The starting design is a 64-residue minibinder against a T9SS type A sorting domain-containing protein from the Bacteroidota/Chlorobiota group.

Target sequence: MMKKHFFPLLLCTLLAAAISAEASAQTALRSGTAVAPAEFSLEQNYPNPFNPSTTVAFSLPVAAQVSIKVSDILGREVATVLNAPRAAGKHTVQFSAGNLPSGLYFYKIVATAGANTFSETKRMILTK

Starting design: SMKTLHARIKYIAEKDGEESDRTFYNKTEIEDDEEIEEKMKKIVEDVIKSMNIEPESVEMSLED

The two are predicted to dock like this:
């Protein structure tokens, strides 16, 4: 059956544990031998609210192509904060609002590493 | 023949009483044989276990 599924996790996790391909799964999520954050993450910007600049922090367990973009409440893309490759580790990037009006905005990270893509969206408040 | 398994796992992260939506997407080549459905489930189960998450939803699809 090639349909979308909502799995009962308890039964699935018991089967996965019995088969145990943990080394293979960890290898798929990590490349290289360097110590890195355990997971992808996007942090809340600081300061928030901000005027006119704020810092966005994120974590990469492996090297990835990173895109961070800002959208307004209508879902329109209004700025690109970052679009570049980044090594494994913790990163920060500064965002300046420019001519954007005060209001609620969303920033979204998309990090692509080989076969894997991570995304997360958070809110930020611009107060000019 | 080989097909591409697209797996999209949505889950919620909580930090300091605040929730955020996360999506993890995995693309894996998989052999199209009579065991394909079991292999699809195992791949997703292994990812979920390695991430130590409780998924809100899982979407899977196959592409030629």
């Amino acid at each position: 059956m090639m349909k979308k599924h909502f799995f009962p996790l308890l039964l699935c996790t018991l089967l996965a544990a019995a088969i145990s391909a943990e080394a293979s799964a960890q290898t798929a999520l990590r490349s290289g031998t360097a110590v890195a954050p355990a997971e992808f993450s996007l942090e809340q910007n600081y300061p928030n609210p901000f005027n006119p600049s704020t810092t966005v922090a994120f974590s990469l367990p492996v090297a990835a192509q990173v895109s961070i973009k800002v959208s307004d409440i209508l879902g329109r893309e209004v700025a690109t904060v970052l679009n570049a490759p980044r090594a494994a580790g913790k990163h920060t990037v500064q965002f300046s609002a420019g001519n954007l009006p005060s209001g609620l905005y969303f920033y979204k990270i998309v990090a692509t590493a080989g076969a894997n893509t991570f995304s997360e969206t958070k809110r930020m408040i611009l107060t000019k | 023949s080989m097909k591409t398994l697209h797996a999209r796992i949505k889950y919620i992260a909580e930090k300091d009483g605040e929730e955020s939506d996360r999506t993890f997407y995995n693309k894996t080549e998989i052999e199209d044989d009579e065991e394909i459905e079991e292999k699809m489930k195992k791949i997703v189960e292994d990812v979920i276990k390695s991430m130590n998450i409780e998924p809100e939803s899982v979407e899977m699809s196959l592409e030629d």

The binder's second strand lies along a target strand, with Thr23, Tyr25 and Lys27 making backbone hydrogen bonds to target Ser119, Thr117 and Ala115. Among its side chains, Arg22 forms salt bridges with target Glu39 and Glu120, Phe24 rests against target Phe40 and Asn116, and Ser20 and Asn26 add hydrogen bonds. Residues belong to the binder unless marked as the target's. All structures and outcomes here are computed, so experiments might show something different.

The first mutant changes Thr23 to Leu, Lys49 to Tyr and Glu59 to Asn. Only Thr23 has a steady partner, target Ser119. The mutant is predicted to underperform the start by a wide margin, and it cannot be placed reliably. Losing a β-branched, strand-favoring threonine may loosen the pairing, though the three effects cannot be separated.

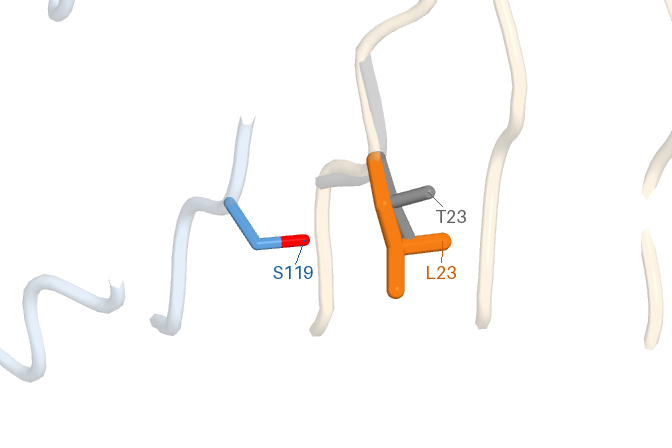
Thr23 to Leu, overlaid on the earlier pose near target Ser119, with the old side chain gray, the new one orange and the target blue. Here and below, any dashes link polar atoms that lie close in one sampled model; the text follows the consensus of the predictions, so the two can differ.

Next comes Tyr25 to Gln. The tyrosine both pairs with the backbone of target Thr117 and leans against that residue. In a word, the prediction is better, and this mutant becomes the current lead. Glutamine keeps the backbone bond and gives up the packing as the binder shifts, suggesting that the ring is dispensable.

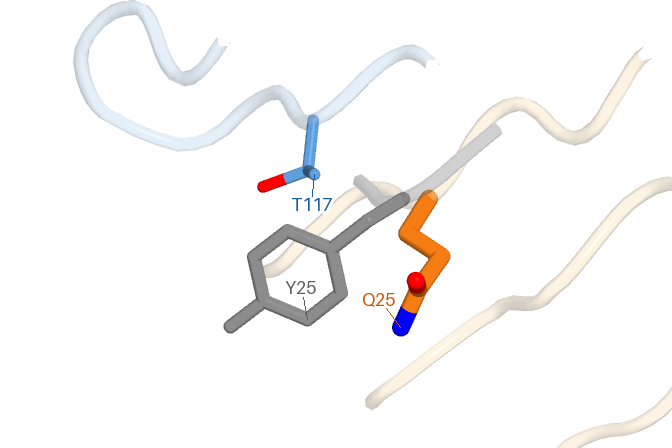
Tyr25 to Gln beside target Thr117.

Phe24 to Pro, Glu54 to Met and Asp64 to Glu arrive together. Phe24 lies against target Phe40 and Asn116, Glu54 has no steady partner, and Asp64 grazes target Met1. As far as predicted binding goes, the set is highly detrimental, and no dependable pose emerges. Proline is a plausible culprit, since it lacks a backbone NH and distorts strands.

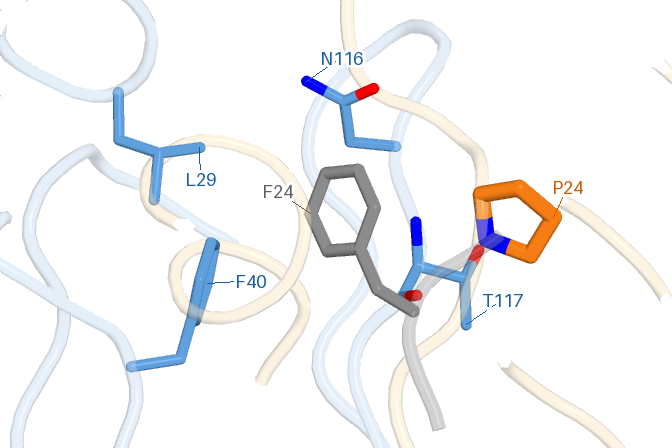
Phe24 to Pro, overlaid on the earlier pose near target Phe40 and Asn116.

Another mutant combines Lys27 to Pro, Ser50 to Ala and Met60 to Ser. Lys27 pairs with target Ala115, Ser50 brushes target Ala25 and Gln26, and Met60 rests on target Phe7. The result is a large loss for predicted binding, with the binder's placement uncertain. Proline may break the pairing, and serine may forfeit a hydrophobic contact.

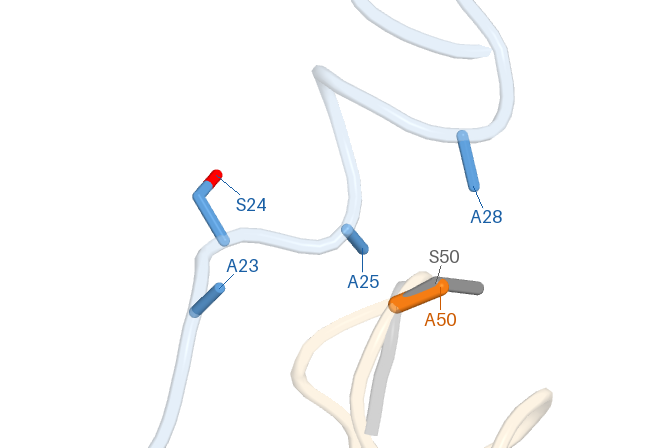
Ser50 to Ala, overlaid on the earlier pose near target Ala23, Ser24, Ala25 and Ala28.

Glu19 to Ile alters a second-strand residue with no lasting target contact. Predicted engagement with the target fades. Isoleucine finds no partner either, but the binder shifts and Ser20 stops packing against target Lys122. That loss need not be the cause.

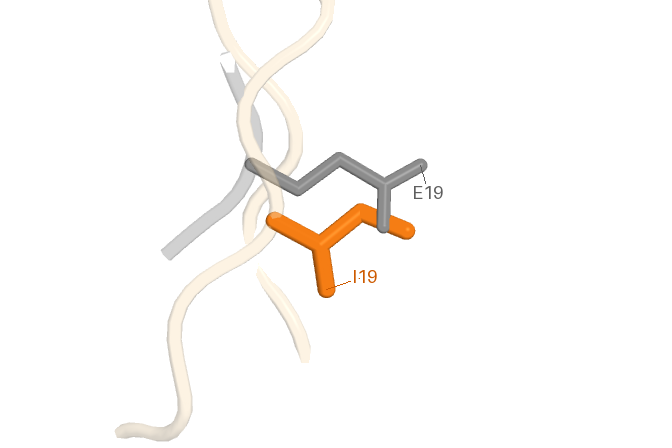
Glu19 to Ile, with no target residue close enough to draw.

Glu19 to Ile now joins Phe24 to Val and Glu54 to Lys. Of the old residues, only Phe24 holds steadily to the target, at Phe40 and Asn116. The trio is predicted to outperform the current lead, and all three replacements are kept. Val24 only skims target Asn116, Thr117 and Phe118. In the shifted pose, however, Met51 settles against target Phe40 and Arg22 hydrogen-bonds to that residue's backbone, although Ser20 again loses target Lys122. The smaller valine may make room for this arrangement. A replacement that is unfavorable alone can thus belong to a favorable set.

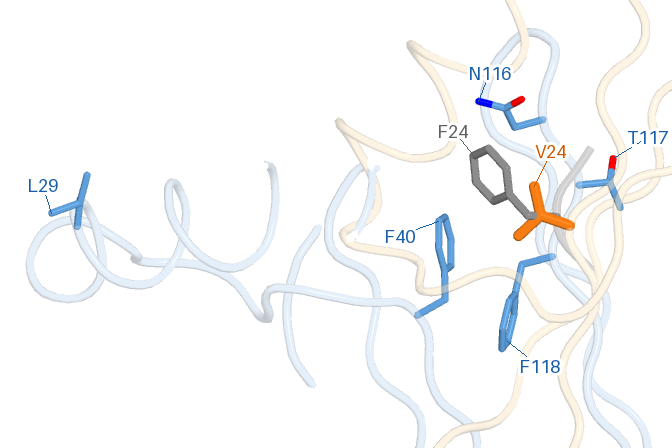
Phe24 to Val among target Phe40, Asn116, Thr117 and Phe118.

Asn26 to Val changes a residue that hydrogen-bonds to target Asn116. In short, predicted binding is far worse, and no convincing pose remains. Valine suits strands, but its side chain cannot hydrogen-bond, so the polar contact probably matters more here.

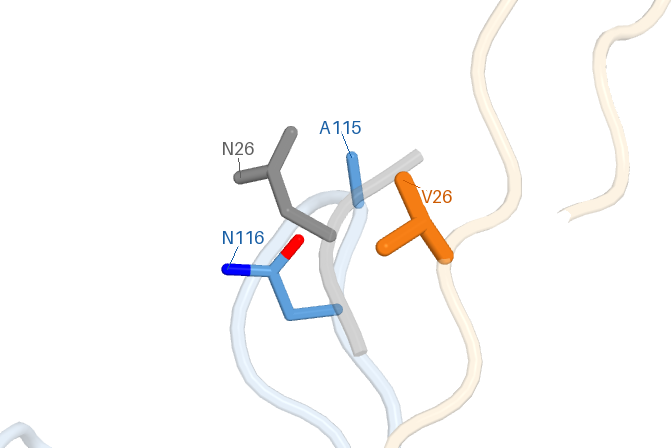
Asn26 to Val near target Ala115 and Asn116.

The next set is Lys15 to Leu, Ser20 to Thr and Lys27 to Arg. Lys15 grazes target Glu43, Ser20 hydrogen-bonds to target Glu120, and Lys27 pairs with target Ala115. For modelled binding, this is strongly detrimental. Without a trustworthy pose the cause stays unclear, particularly as two of the replacements are chemically conservative.

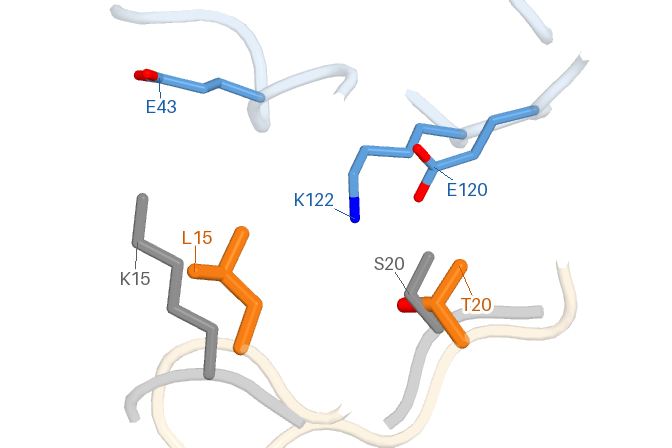
Ser20 to Thr and Lys15 to Leu, with target Glu43, Glu120 and Lys122.

Val24 to Phe puts the original ring where valine lightly touches target Asn116, Thr117 and Phe118. This amounts to a heavy loss for predicted binding. The ring packs against target Phe40, Asn116 and Phe118, but the binder shifts and Met51 loses target Phe40. Phe24 and Met51 seem to compete for that surface, which supports a role for valine in the earlier gain.

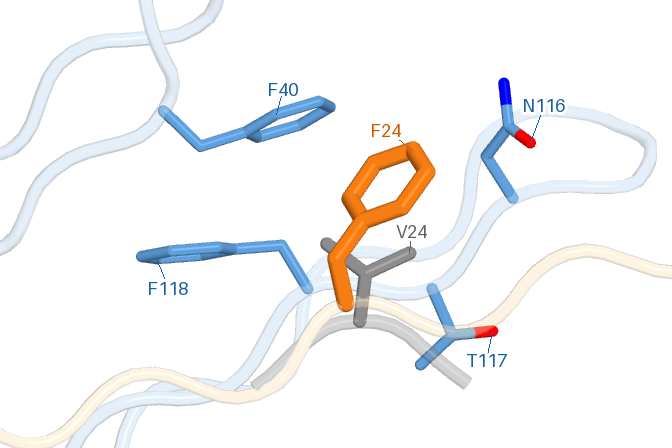
Val24 to Phe among target Phe40, Asn116, Thr117 and Phe118.

Val58 to Ile enlarges a third-strand residue with no steady target partner. Engagement is expected to hold about steady, and the current lead stays. Despite a shift in pose, isoleucine makes no lasting contact either, which may explain the indifference.

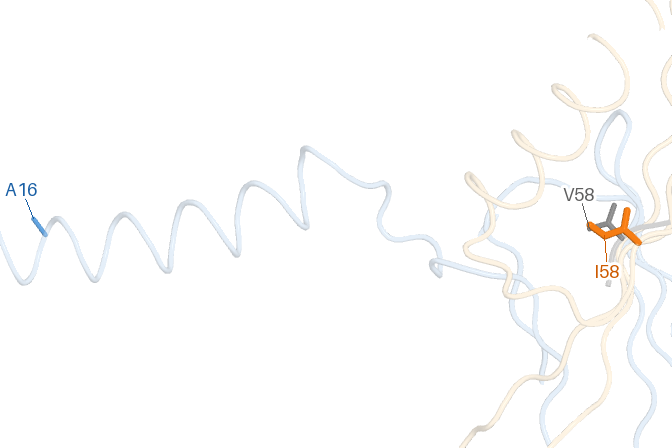
Val58 to Ile near target Ala16.

Tyr11 to His changes a first-strand residue that just reaches target Phe118. This mutant is predicted to fall far short of the current lead, and its pose is unresolved. So light a contact hardly explains the result, but tyrosine may help support the binder's own fold.

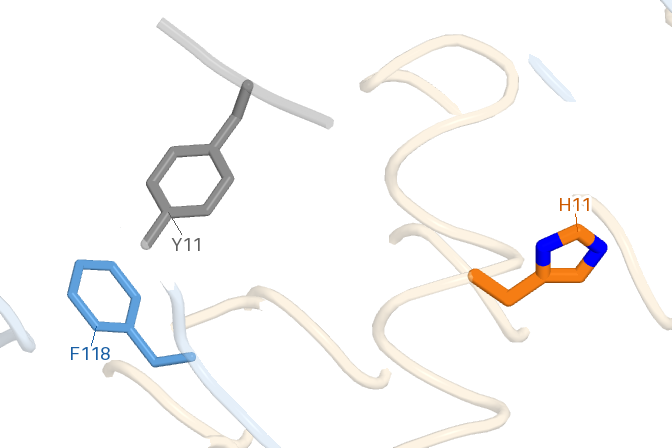
Tyr11 to His, overlaid on the earlier pose near target Phe118.

Glu45 to Lys reverses a charge on the helix, where it brushes target Leu15. In a word, the prediction is neutral, and the replacement is not kept. Lysine brushes the same leucine, a nonpolar neighbor that presumably has little preference between charges.

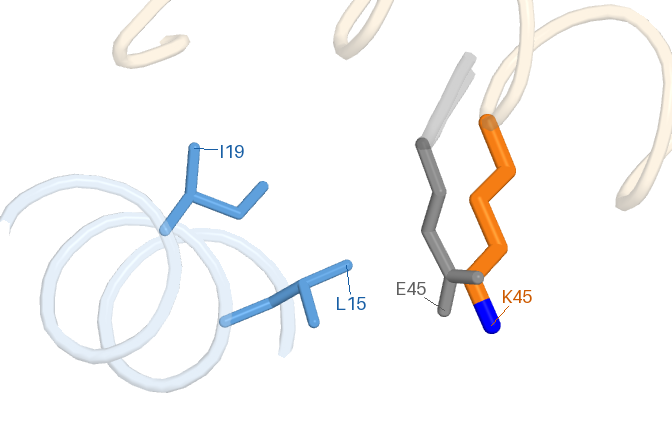
Glu45 to Lys near target Leu15 and Ile19.

Gln25 to Val revisits the backbone partner of target Thr117. As far as predicted binding goes, it is beneficial, and this mutant becomes the current lead. The backbone bond persists as the pose adjusts. With no new contact at this position, a likely reason is that β-branched valine steadies the extended strand.

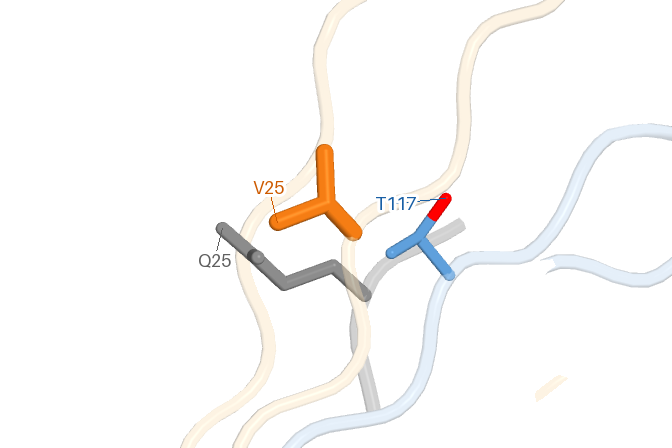
Gln25 to Val beside target Thr117.

Glu18 to Leu, Val24 to Glu and Asn52 to Tyr are tried together. Glu18 grazes target Gln44, Val24 now nestles against target Asn116 and Phe118, and Asn52 has no steady partner. The set is a major loss for computed binding and yields no reliable pose. Burying a charge beside target Phe118 could be costly, although the other replacements may contribute.

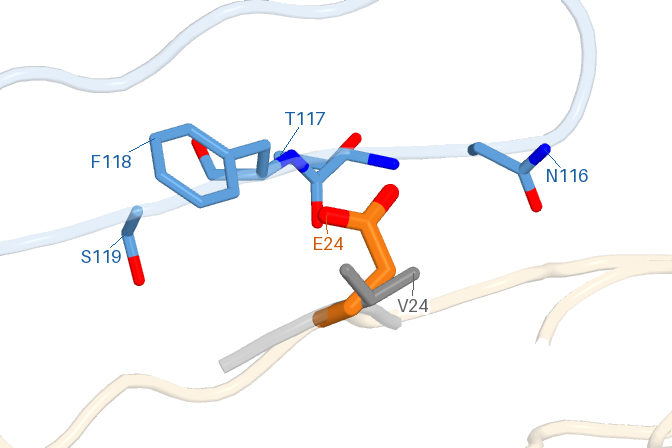
Val24 to Glu, overlaid on the earlier pose near target Asn116 and Phe118.

Lys54 to Gly removes a loop side chain with no lasting target contact. Predicted engagement fades sharply. Glycine gains no steady partner, and the binder adopts a different pose. Direct contacts offer no explanation, but a more flexible loop might hold the helix less firmly.

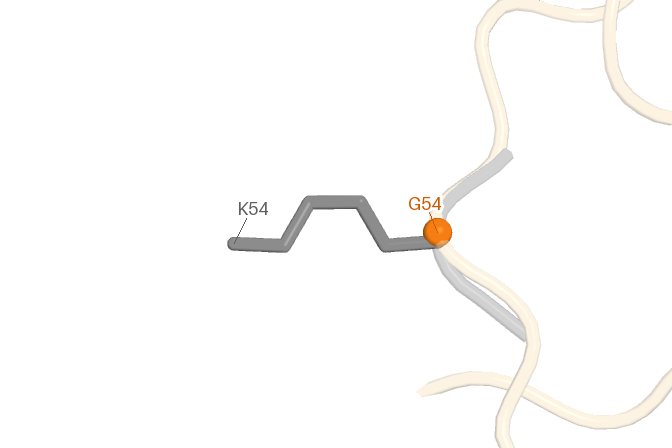
Lys54 to Gly, with the old binder overlaid on the new pose and no target residue close enough to draw.

Glu63 to Asn removes a third-strand charge that has no regular target partner. The mutant roughly matches the current lead in predicted binding and is not carried forward. The pose shifts, but asparagine also lacks a steady contact, so this charge seems unimportant.

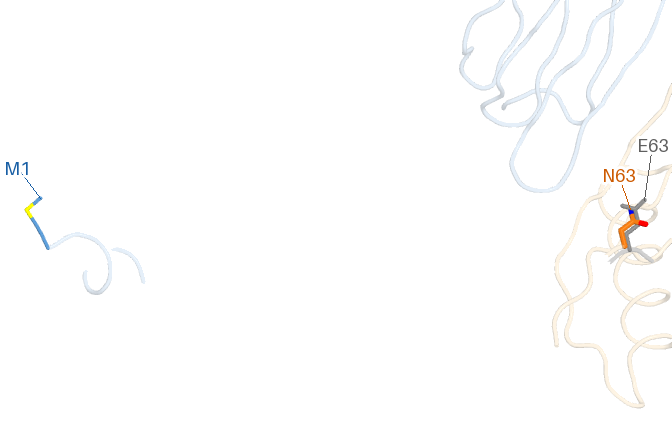
Glu63 to Asn near target Met1.

Glu18 to Ser, Val25 to Asn and Asn52 to Phe make up another mutant. Glu18 skims target Gln44, Val25 pairs with target Thr117, and Asn52 has no lasting partner. Summed up, predicted binding is far worse. Yet Asn25 keeps the backbone bond, and Phe52 meets target Ala23, Gln26 and Ala38. In the shifted pose, the helix also gains packing with target Leu15 and Ile19 and a salt bridge to target Glu22. Meanwhile, Ser18 has no steady contact and Val24 loses target Asn116. Asparagine's weaker preference for strands may unsettle the central pairing more than the added contacts can repay, though no replacement is isolated.

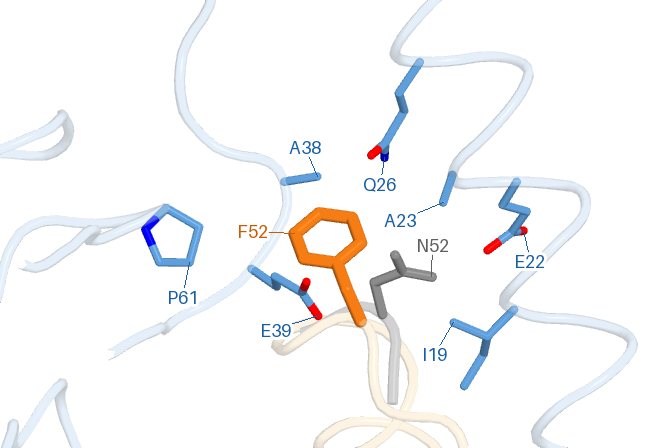
Asn52 to Phe near target Ala23, Gln26 and Ala38.

The best design overall carries Glu19 to Ile, Phe24 to Val, Tyr25 to Val (by way of Gln) and Glu54 to Lys. It is predicted to bind far better than the start, with a confidently modelled interface.

Final design: SMKTLHARIKYIAEKDGEISDRTVVNKTEIEDDEEIEEKMKKIVEDVIKSMNIKPESVEMSLED

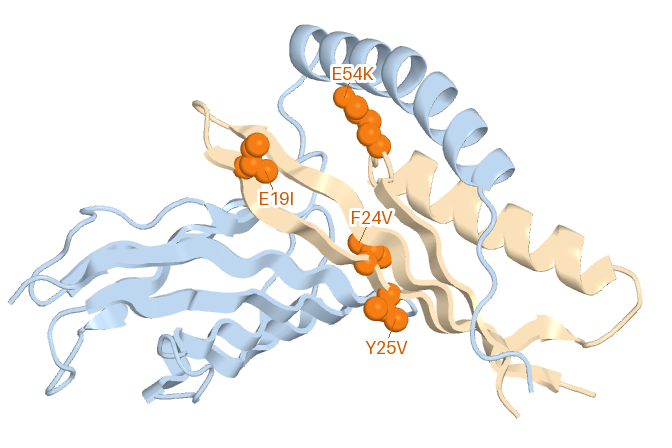
The whole final complex, with the target pale blue, the binder pale orange and side chains that differ from the start as orange spheres.

For this target, the predictions favor a regular strand whose positions 23, 25 and 27 pair with the backbone of target Ser119, Thr117 and Ala115. Valine fares best of the residues tried at 25, and also at 24, where a small hydrophobic side chain fits against target Asn116 and Phe118 and appears to leave target Phe40 to Met51. The flanking polar contacts are worth keeping: Ser20's hydroxyl for target Glu120, Arg22's positive charge for target Glu39 and Glu120, and Asn26's amide for target Asn116. On the helix, Glu45 also rests against target Leu10.

Single replacements argue against restoring Phe at 24, or using Val at 26, His at 11 or Gly at 54. Combined replacements warn, less conclusively, against proline in the pairing strand, a negative charge at 24, and trading strand quality for extra contacts elsewhere.